Interviewer: The site is on an ankyrin repeat domain-containing protein from a Cardinium endosymbiont of Dermatophagoides farinae. Its helices and loops set hydrophobic side chains among acids and lysines, so a binder has to cover the oily parts without stranding the charges.

The target is: MGEQDSQGNTIAHWIVARGRNDMLKVLIEYKVDLNIEGKKGETILHAMITAMDYAITKGDSLLMQYLYYKKDSILNQLLSLPPSRIDFNKEDQFEYTPLALALKLNLYKEIIEKLKEKEEEGLPFKKRKKFKSAHES

The starting nanobody is: QVQLQESGGGLVQAGGSLRLSCAASGSPIRGLIAGWYRQAPGKQREFVAISLGDITSYAGSVKGRFTISRDNAKNTVYLQMNSLEPEDTAVYYCNVQKGRVAYWGQGTQVTVSA

Folding the sequences together gives this model.
């Protein structure tokens, strides 16, 4: 399951981009490596964020249900994983972390806030910043 | 329409510091995504820093050295650049997004000498 296509993408990249919640659960249960990068440095987290941007832009509400709104959404499954299973600090070739990419694409503020929390959990200094301004201007 | 004017660029020796300012007019920047990008000669414009309120993110090449901030009362975005290196030499551009429209400044030159 770690094999890469001509773009460097794994099956996990494809599953996430297509919102296949059922198949992602299987990959997690079988402990597949979720940190493999495509040729442009993209992880499955970058793929999820790009797919969300696509779904919002095209008005694909069904895809957005599987990426974000469902309790077992792609986002919720990936957010539930520990730093040992998935690294929210990996940059693509343009130096965008998942958080930076979500900001660039102006995704929903709730998504941005959750990505910030996960990025902070993975920091090497083990420093956790208090989150106190989620609803401020 | 949002108008952006960068300032604070110049010539500085390696190890030095500069603070860039981006004054916005035509719309408040409170609650908007704002960022800094840079372009060296012969290269593509590249990401430096981006913010939404207190949420910030940085390119790995500048993390720990550069700080994006803003002053909503002055309607201004800042980039504090410390420990500058010759590789930081570029034209720096401020960016603000309002809705799905991106606004850019004209840029300010930063030159870091060895």
């Amino acid at each position: 399951m770690g094999e890469q296509d001509s773009q460097g993408n794994t099956i996990a990249h494809w599953i996430v981009a297509r919102g296949r919640n059922d198949m992602l659960k299987v990959l997690i249960e079988y402990k597949v490596d979720l940190n493999i990068e495509g040729k442009k440095g993209e992880t499955i987290l970058h793929a999820m964020i790009t797919a969300m941007d696509y779904a919002i832009t095209k008005g694909d509400s069904l895809l957005m249900q599987y990426l974000y709104y469902k309790k077992d959404s792609i986002l919720n499954q990936l957010l539930s994983l520990p730093p040992s299973r998935i690294d929210f600090n990996k940059e693509d070739q343009f130096e965008y972390t998942p958080l930076a990419l979500a900001l660039k694409l102006n995704l929903y503020k709730e998504i941005i806030e959750k990505l910030k929390e996960k990025e902070e959990e993975g920091l090497p200094f083990k420093k956790r910043k208090k989150f106190k301004s989620a609803h401020e201007s | 329409q949002v108008q952006l004017q960068e300032s604070g660029g110049g010539l500085v020796q390696a190890g030095g510091s500069l603070r860039l300012s981006c004054a916005a007019s035509g719309s408040p920047i409170r609650g908007l995504i704002a960022g800094w990008y840079r372009q060296a000669p012969g290269k593509q414009r590249e990401f430096v820093a981006i913010s939404l309120g207190d949420i910030t993110s940085y390119a790995g090449s500048v993390k720990g050295r550069f700080t994006i901030s803003r002053d909503n009362a002055k309607n201004t975005v800042y980039l504090q650049m410390n420990s500058l290196e010759p590789e930081d030499t570029a034209v720096y551009y401020c960016n603000v997004q309002k809705g799905r429209v991106a606004y850019w400044g004209q840029g300010t030159q930063v030159t870091v000498s060895a």

How should we read the results?

Designer: Every structure and binding verdict here is computed, and none is measured. Numbering runs sequentially along each chain, without an antibody scheme. Substitutions are always in the binder, and each step is compared with the running best.

Interviewer: We begin with I33V, D54E and G99E. What do the original residues touch?

Designer: I33 in CDR1 rests on target L103 and N106, D54 in CDR2 grazes target K116, and the backbone of G99 in CDR3 hydrogen-bonds to target N106. With all three replaced, predicted binding is stronger, and this becomes the running best. Yet V33 only brushes the same partners, E54 skims target E136, and E99 has no lasting contact. The contacts don't explain the gain.

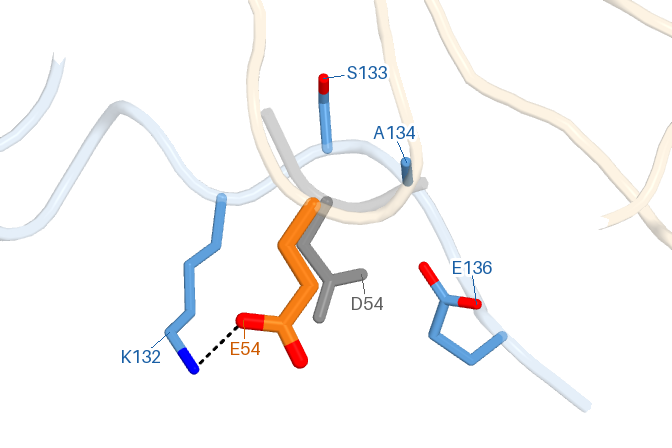
D54E near target K132, S133, A134 and E136, with the old side chain gray, the new one orange and target residues blue. Here and below, any dashes link polar atoms that lie close in one sampled model; the discussion ignores those that don't recur across predictions.

Interviewer: What about V33Y, where valine lightly touches target L103 and N106?

Designer: The design is far less likely to bind, by the model, so valine stays. No reliable pose emerges. A spot that accepts isoleucine and valine probably lacks room for an aromatic ring.

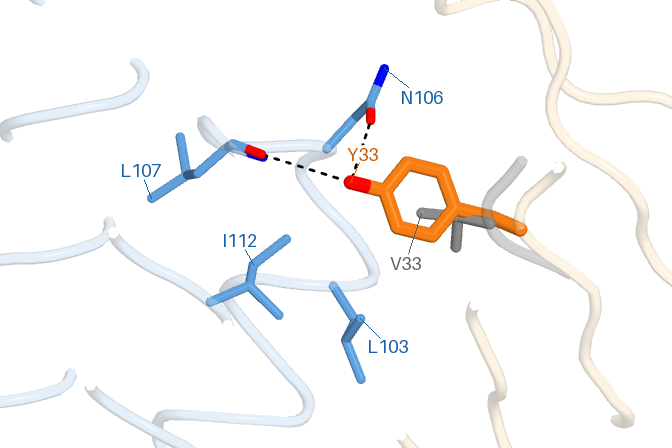
V33Y with target L103, N106, L107 and I112.

Interviewer: Q97 in CDR3 hydrogen-bonds to the backbone of target K104. What does Q97I do?

Designer: The modelled interaction gets stronger, and we carry it forward. I97 lies against target K104 and N106, and binder R100 also settles onto that asparagine. Lysine has a long hydrocarbon stem, and covering it may be worth more than the lost hydrogen bond.

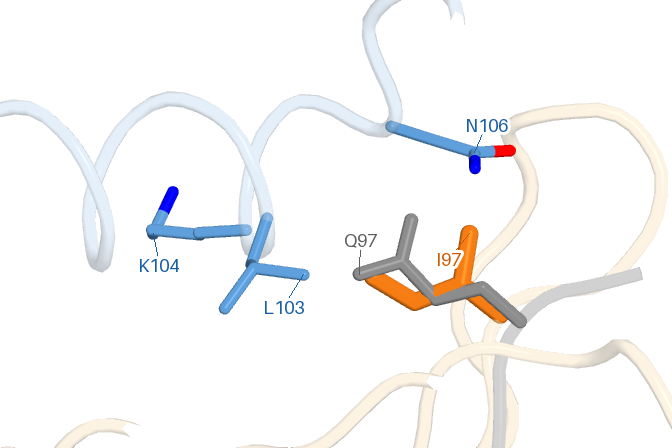
Q97I with target L103, K104 and N106.

Interviewer: L52K puts a charge in CDR2, where leucine sits against target L103. What follows?

Designer: Predicted affinity is much lower, and we keep leucine. The pose shifts, K52 finds no stable partner, and binder I97 and R100 lose their packing on target N106. R100 also loses its hydrogen bond to the backbone of target L105. A positive charge probably suits neither the leucine surface nor the target's nearby lysines.

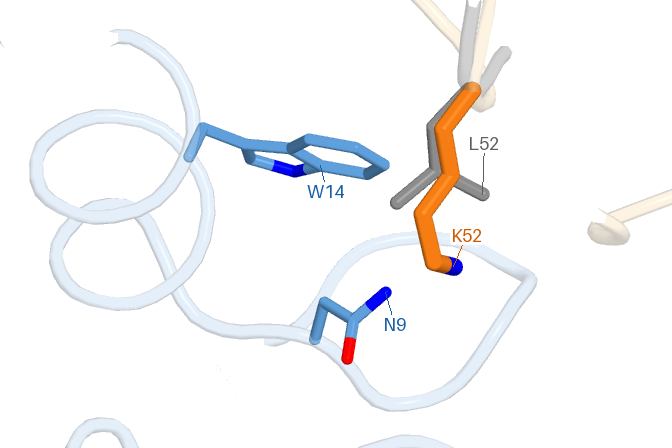
L52K, with the old binder laid onto the new pose and target N9 and W14 drawn.

Interviewer: Y58 in CDR2 only grazes target E91 and E95. How does Y58R fare beside those acids?

Designer: It is predicted to bind far worse and is dropped. R58 merely brushes target E91 and forms no salt bridge. So small a change in contacts doesn't account for the loss, though the tyrosine may help support the binder's own structure.

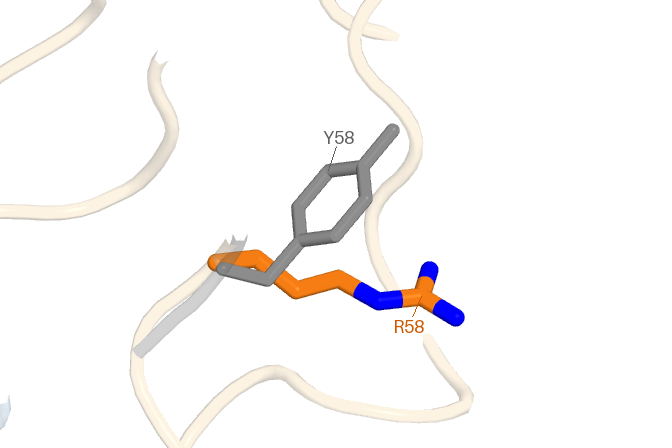
Y58R, with no target residue close enough to be drawn.

Interviewer: Next come L52I, I55F and R100G. What is in place beforehand?

Designer: L52 meets target L103, and I55 in CDR2 covers target L99, I112 and K116. R100 in CDR3 makes a salt bridge to target D53, hydrogen-bonds to target T57 and the backbone of L105 and N106, and leans on N106. The modelled interaction gets much weaker, so the running best stands. There is no dependable pose. Removing the arginine's network is a plausible cause, but either hydrophobic swap could contribute.

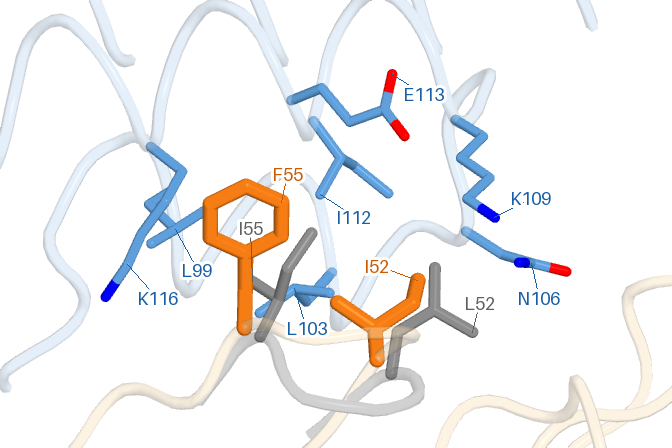
I55F and L52I, laid onto the earlier design's pose, with target L99, L103, I112 and K116.

Interviewer: I97 lies against target K104 and N106. What happens with its isomer, in I97L?

Designer: Predicted binding is far weaker, and isoleucine remains. L97 only skims target L103, K104 and N106, while binder R100 stops packing on N106. Isoleucine branches closer to the backbone than leucine does, so shape appears to matter beyond hydrophobicity.

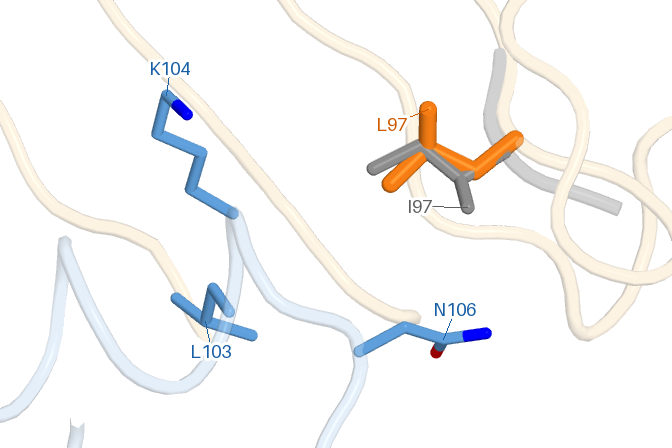
I97L with target L103, K104 and N106.

Interviewer: And I50L, I55F and I97V together?

Designer: I50 in CDR2 rests on target A100, L103 and K104, I55 on target L99, I112 and K116, and I97 on target K104 and N106. The variant is much less likely to bind, by the model, and is set aside. It has no trustworthy pose. All three stay hydrophobic, which suggests a shape mismatch, though I can't say where.

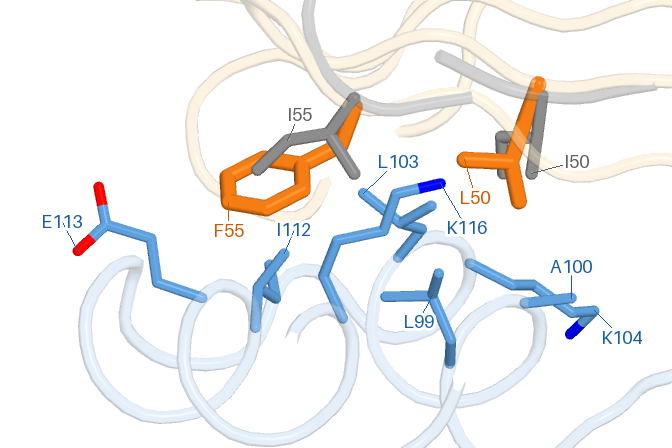
I55F and I50L, laid onto the earlier design's pose, with target L99, A100, L103, K104 and I112.

Interviewer: What about P28S, G53D, T56P and A102N, spread over all three CDRs?

Designer: P28, G53 and A102 have no regular contact with the target, and T56 grazes target L99 and K116. Predicted affinity is higher, and all four enter the running best. Binder D53 forms a salt bridge with target K109, and binder L52 moves from target L103 onto that lysine. P56 keeps the light contacts, while S28 and N102 make none that last. The charge pair is the likeliest reason, but this step doesn't isolate it.

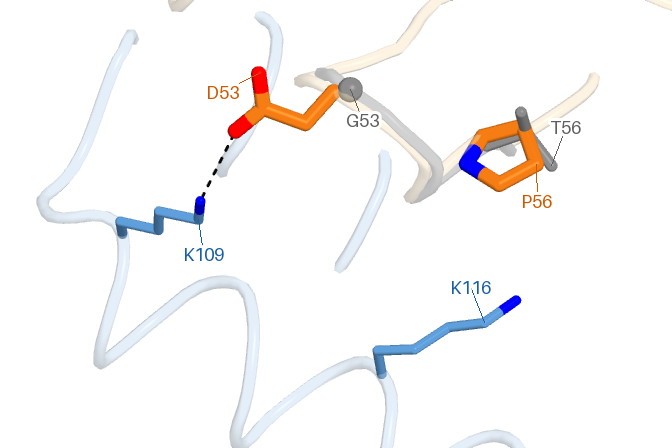
T56P and G53D with target K109 and K116.

Interviewer: I50V, S51A and E99A each shrink a side chain. What comes of that?

Designer: Beforehand, I50 covers target A100, L103 and K104, S51 brushes target L103, and E99 brushes target N106. Predicted binding is much weaker, so none is kept. V50 no longer reaches target K104, A51 still grazes L103, and A99 has no steady partner. Binder V33, I97 and R100 also lose packing. Trimming may loosen the whole patch, though the blame can't be divided.

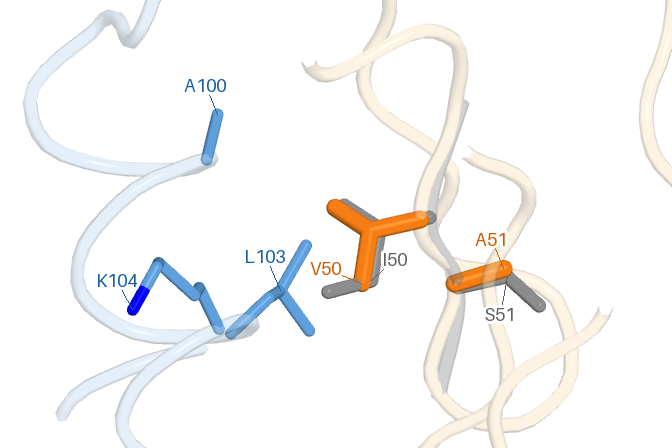
I50V and S51A with target A100, L103 and K104.

Interviewer: Then R30E, P56T and E99G?

Designer: R30 in CDR1 has no settled contact, P56 skims target L99 and K116, and E99 skims target N106. Predicted affinity is about the same, and the running best stays. E30 remains unengaged, and T56 touches what proline did. G99 regains its backbone hydrogen bond to target N106 and binder L52 returns to target L103, but binder V33 and R100 give up contacts. These changes may roughly cancel.

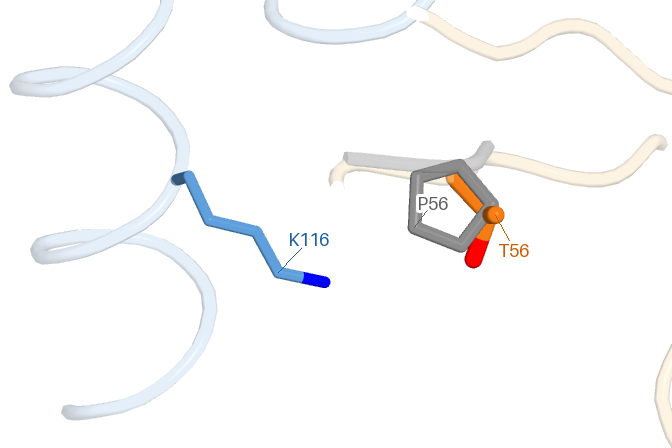
P56T beside target K116.

Interviewer: How about S28P, D53G, P56T and I97F?

Designer: S28 is unengaged, binder D53 pairs with target K109, P56 grazes target L99 and K116, and I97 lies on target K104 and N106. This combination is predicted to bind much worse and is discarded. The salt bridge goes, F97 holds target N106 but not K104, and T56 brushes only target L99. P28 is unengaged too. The three reversions restore residues from an earlier running best, so I suspect the ring adds a cost beyond the lost charge pair.

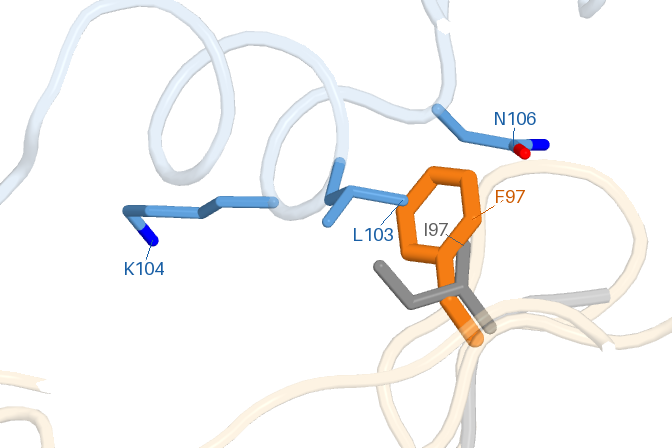
I97F with target L103, K104 and N106.

Interviewer: What if R30E and P56T come with K98L?

Designer: R30 and CDR3's K98 have no persistent contact, and P56 lightly touches target L99 and K116. The modelled interaction is essentially unchanged, so we keep the running best. E30 and L98 stay unengaged, and T56 grazes target L99. Binder L52 gains packing while I97 and R100 lose some. The substituted positions seem tolerant, probably because they barely take part.

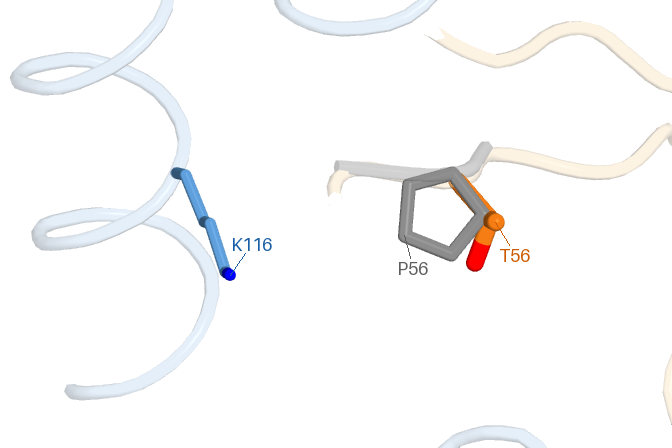
P56T with target K116 drawn.

Interviewer: Now L52P, I55L, A59M and I97L. Where do those sit?

Designer: L52 rests on target K109, I55 on target L99, I112, E113 and K116, A59 on target E95, and I97 on target K104 and N106. Predicted affinity is far lower, and nothing carries forward. No convincing pose appears. I97L is already costly alone, and proline may distort CDR2, but the individual effects are hidden.

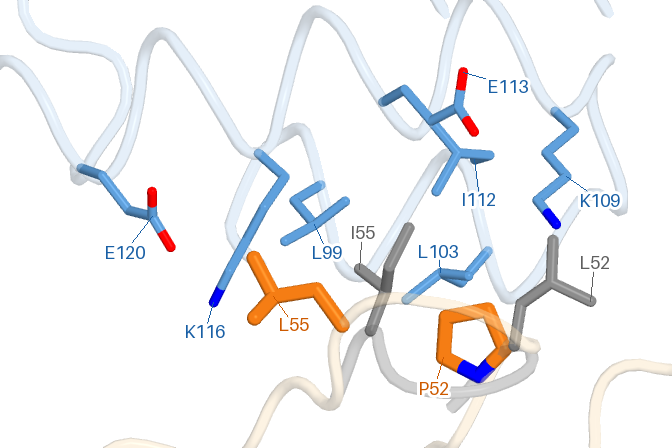
I55L and L52P, laid onto the earlier design's pose, with target L99, L103, K109, I112 and K116.

Interviewer: Binder D53 has its salt bridge to target K109. What does D53G do alone?

Designer: By the model, the design is far less likely to bind, so aspartate stays. The pose becomes uncertain. This isolates the aspartate's value, which probably comes from the charge pair. Earlier designs hold a pose with glycine here, so the dependence may reflect the accompanying substitutions, such as the nearby proline.

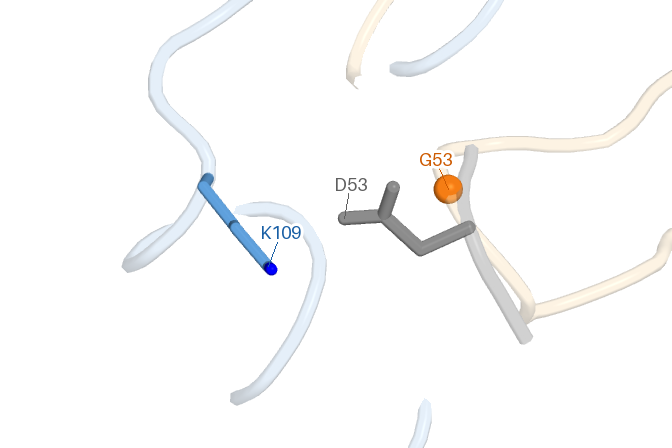
D53G, laid onto the earlier design's pose, with target K109.

Interviewer: What about I55Y, Y58H and R100H?

Designer: I55 covers target L99, I112, E113 and K116, and Y58 grazes target E91 and E95. R100 bonds to target D53, T57 and the L105 backbone, and leans on target N106. The modelled interaction gets weaker, and the running best holds. Y55 loses target L99, H58 only brushes target E91, and H100 only brushes target N106, though binder P56 gains a backbone hydrogen bond to target K116. Histidine is shorter than arginine and mostly uncharged, which may explain part of the loss.

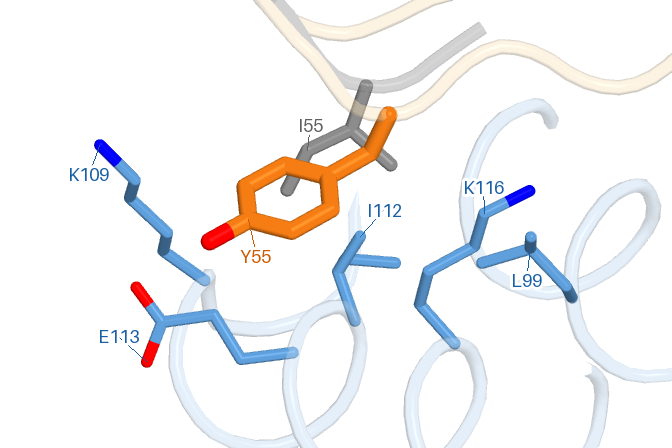
I55Y with target L99, K109, I112, E113 and K116.

Interviewer: And V33F, I50M, S57N and Y58H?

Designer: V33 meets target L103, I50 covers target A100, L103 and K104, S57 in CDR2 nestles against target L99 and A100, and Y58 skims the same two target glutamates. Predicted binding is far weaker, and the set is dropped. It yields no credible pose. Crowding is plausible, since F33 echoes the earlier tyrosine, but no substitution is isolated.

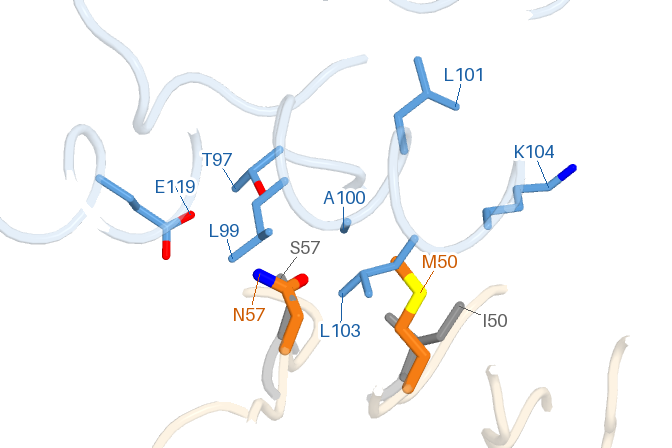
I50M and S57N, laid onto the earlier design's pose, with target L99, A100, L103 and K104.

Interviewer: S57T adds a methyl group where serine meets target L99 and A100. How does it fare?

Designer: It is predicted to bind worse, so serine stays. Binder T57 touches target A100 and L103 but leaves L99, and binder I50 loses target A100. The extra bulk seems to disturb a close fit.

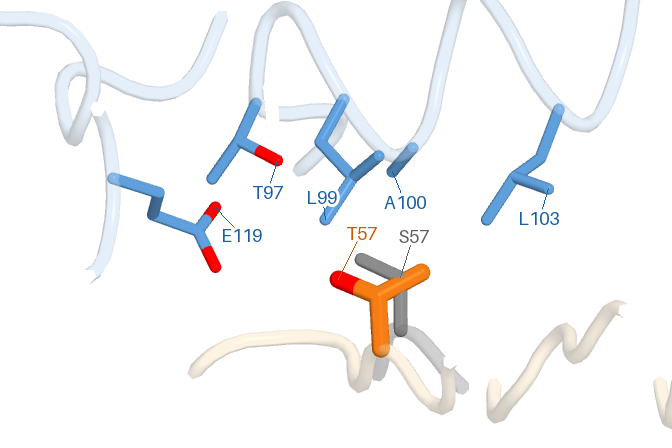
S57T with target T97, L99, A100, L103 and E119.

Interviewer: Which design is best overall?

Designer: The one carrying P28S, I33V, G53D, D54E, T56P, Q97I, G99E and A102N. Its predicted binding is far stronger than the starting design's, and its modelled interface is confident.

Its sequence is: QVQLQESGGGLVQAGGSLRLSCAASGSSIRGLVAGWYRQAPGKQREFVAISLDEIPSYAGSVKGRFTISRDNAKNTVYLQMNSLEPEDTAVYYCNVIKERVNYWGQGTQVTVSA

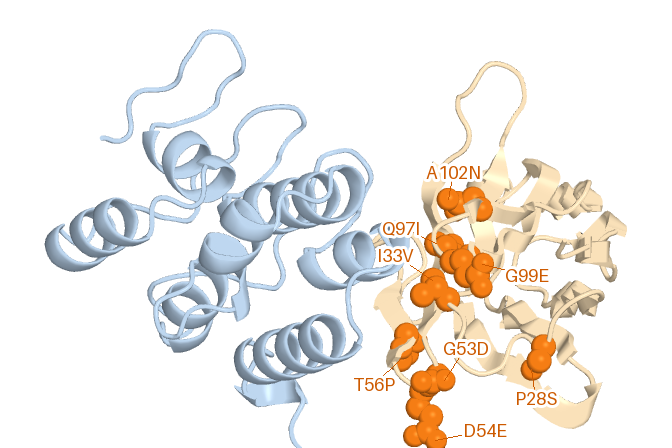
The whole final complex, with the target pale blue, the binder pale orange and side chains that differ from the start as orange spheres.

Interviewer: What does this target want from a binder?

Designer: The predictions favor closely fitted aliphatic side chains on the helical patch around target L99, A100, L103, K104 and I112. That means valine at binder position 33, leucine at 52 and isoleucines at 50, 55 and 97, with a small serine at 57. The evidence is clearest at 97, while 50 and 55 change only alongside other positions.

Around that patch, they favor binder D53 opposite target K109, and binder R100 reaching target D53 and T57. Binder F47 and residues 59 to 61, never varied except for A59M, meet the target loop around E91, E95 and Y96. Binder positions 30, 56, 98 and 99 look more forgiving.

The changes to avoid, by the model, are aromatic rings at binder 33, lysine at 52, glycine at 53 in this design, extra bulk at 57 and arginine in place of Y58. Even leucine for isoleucine at 97 carries a large predicted cost.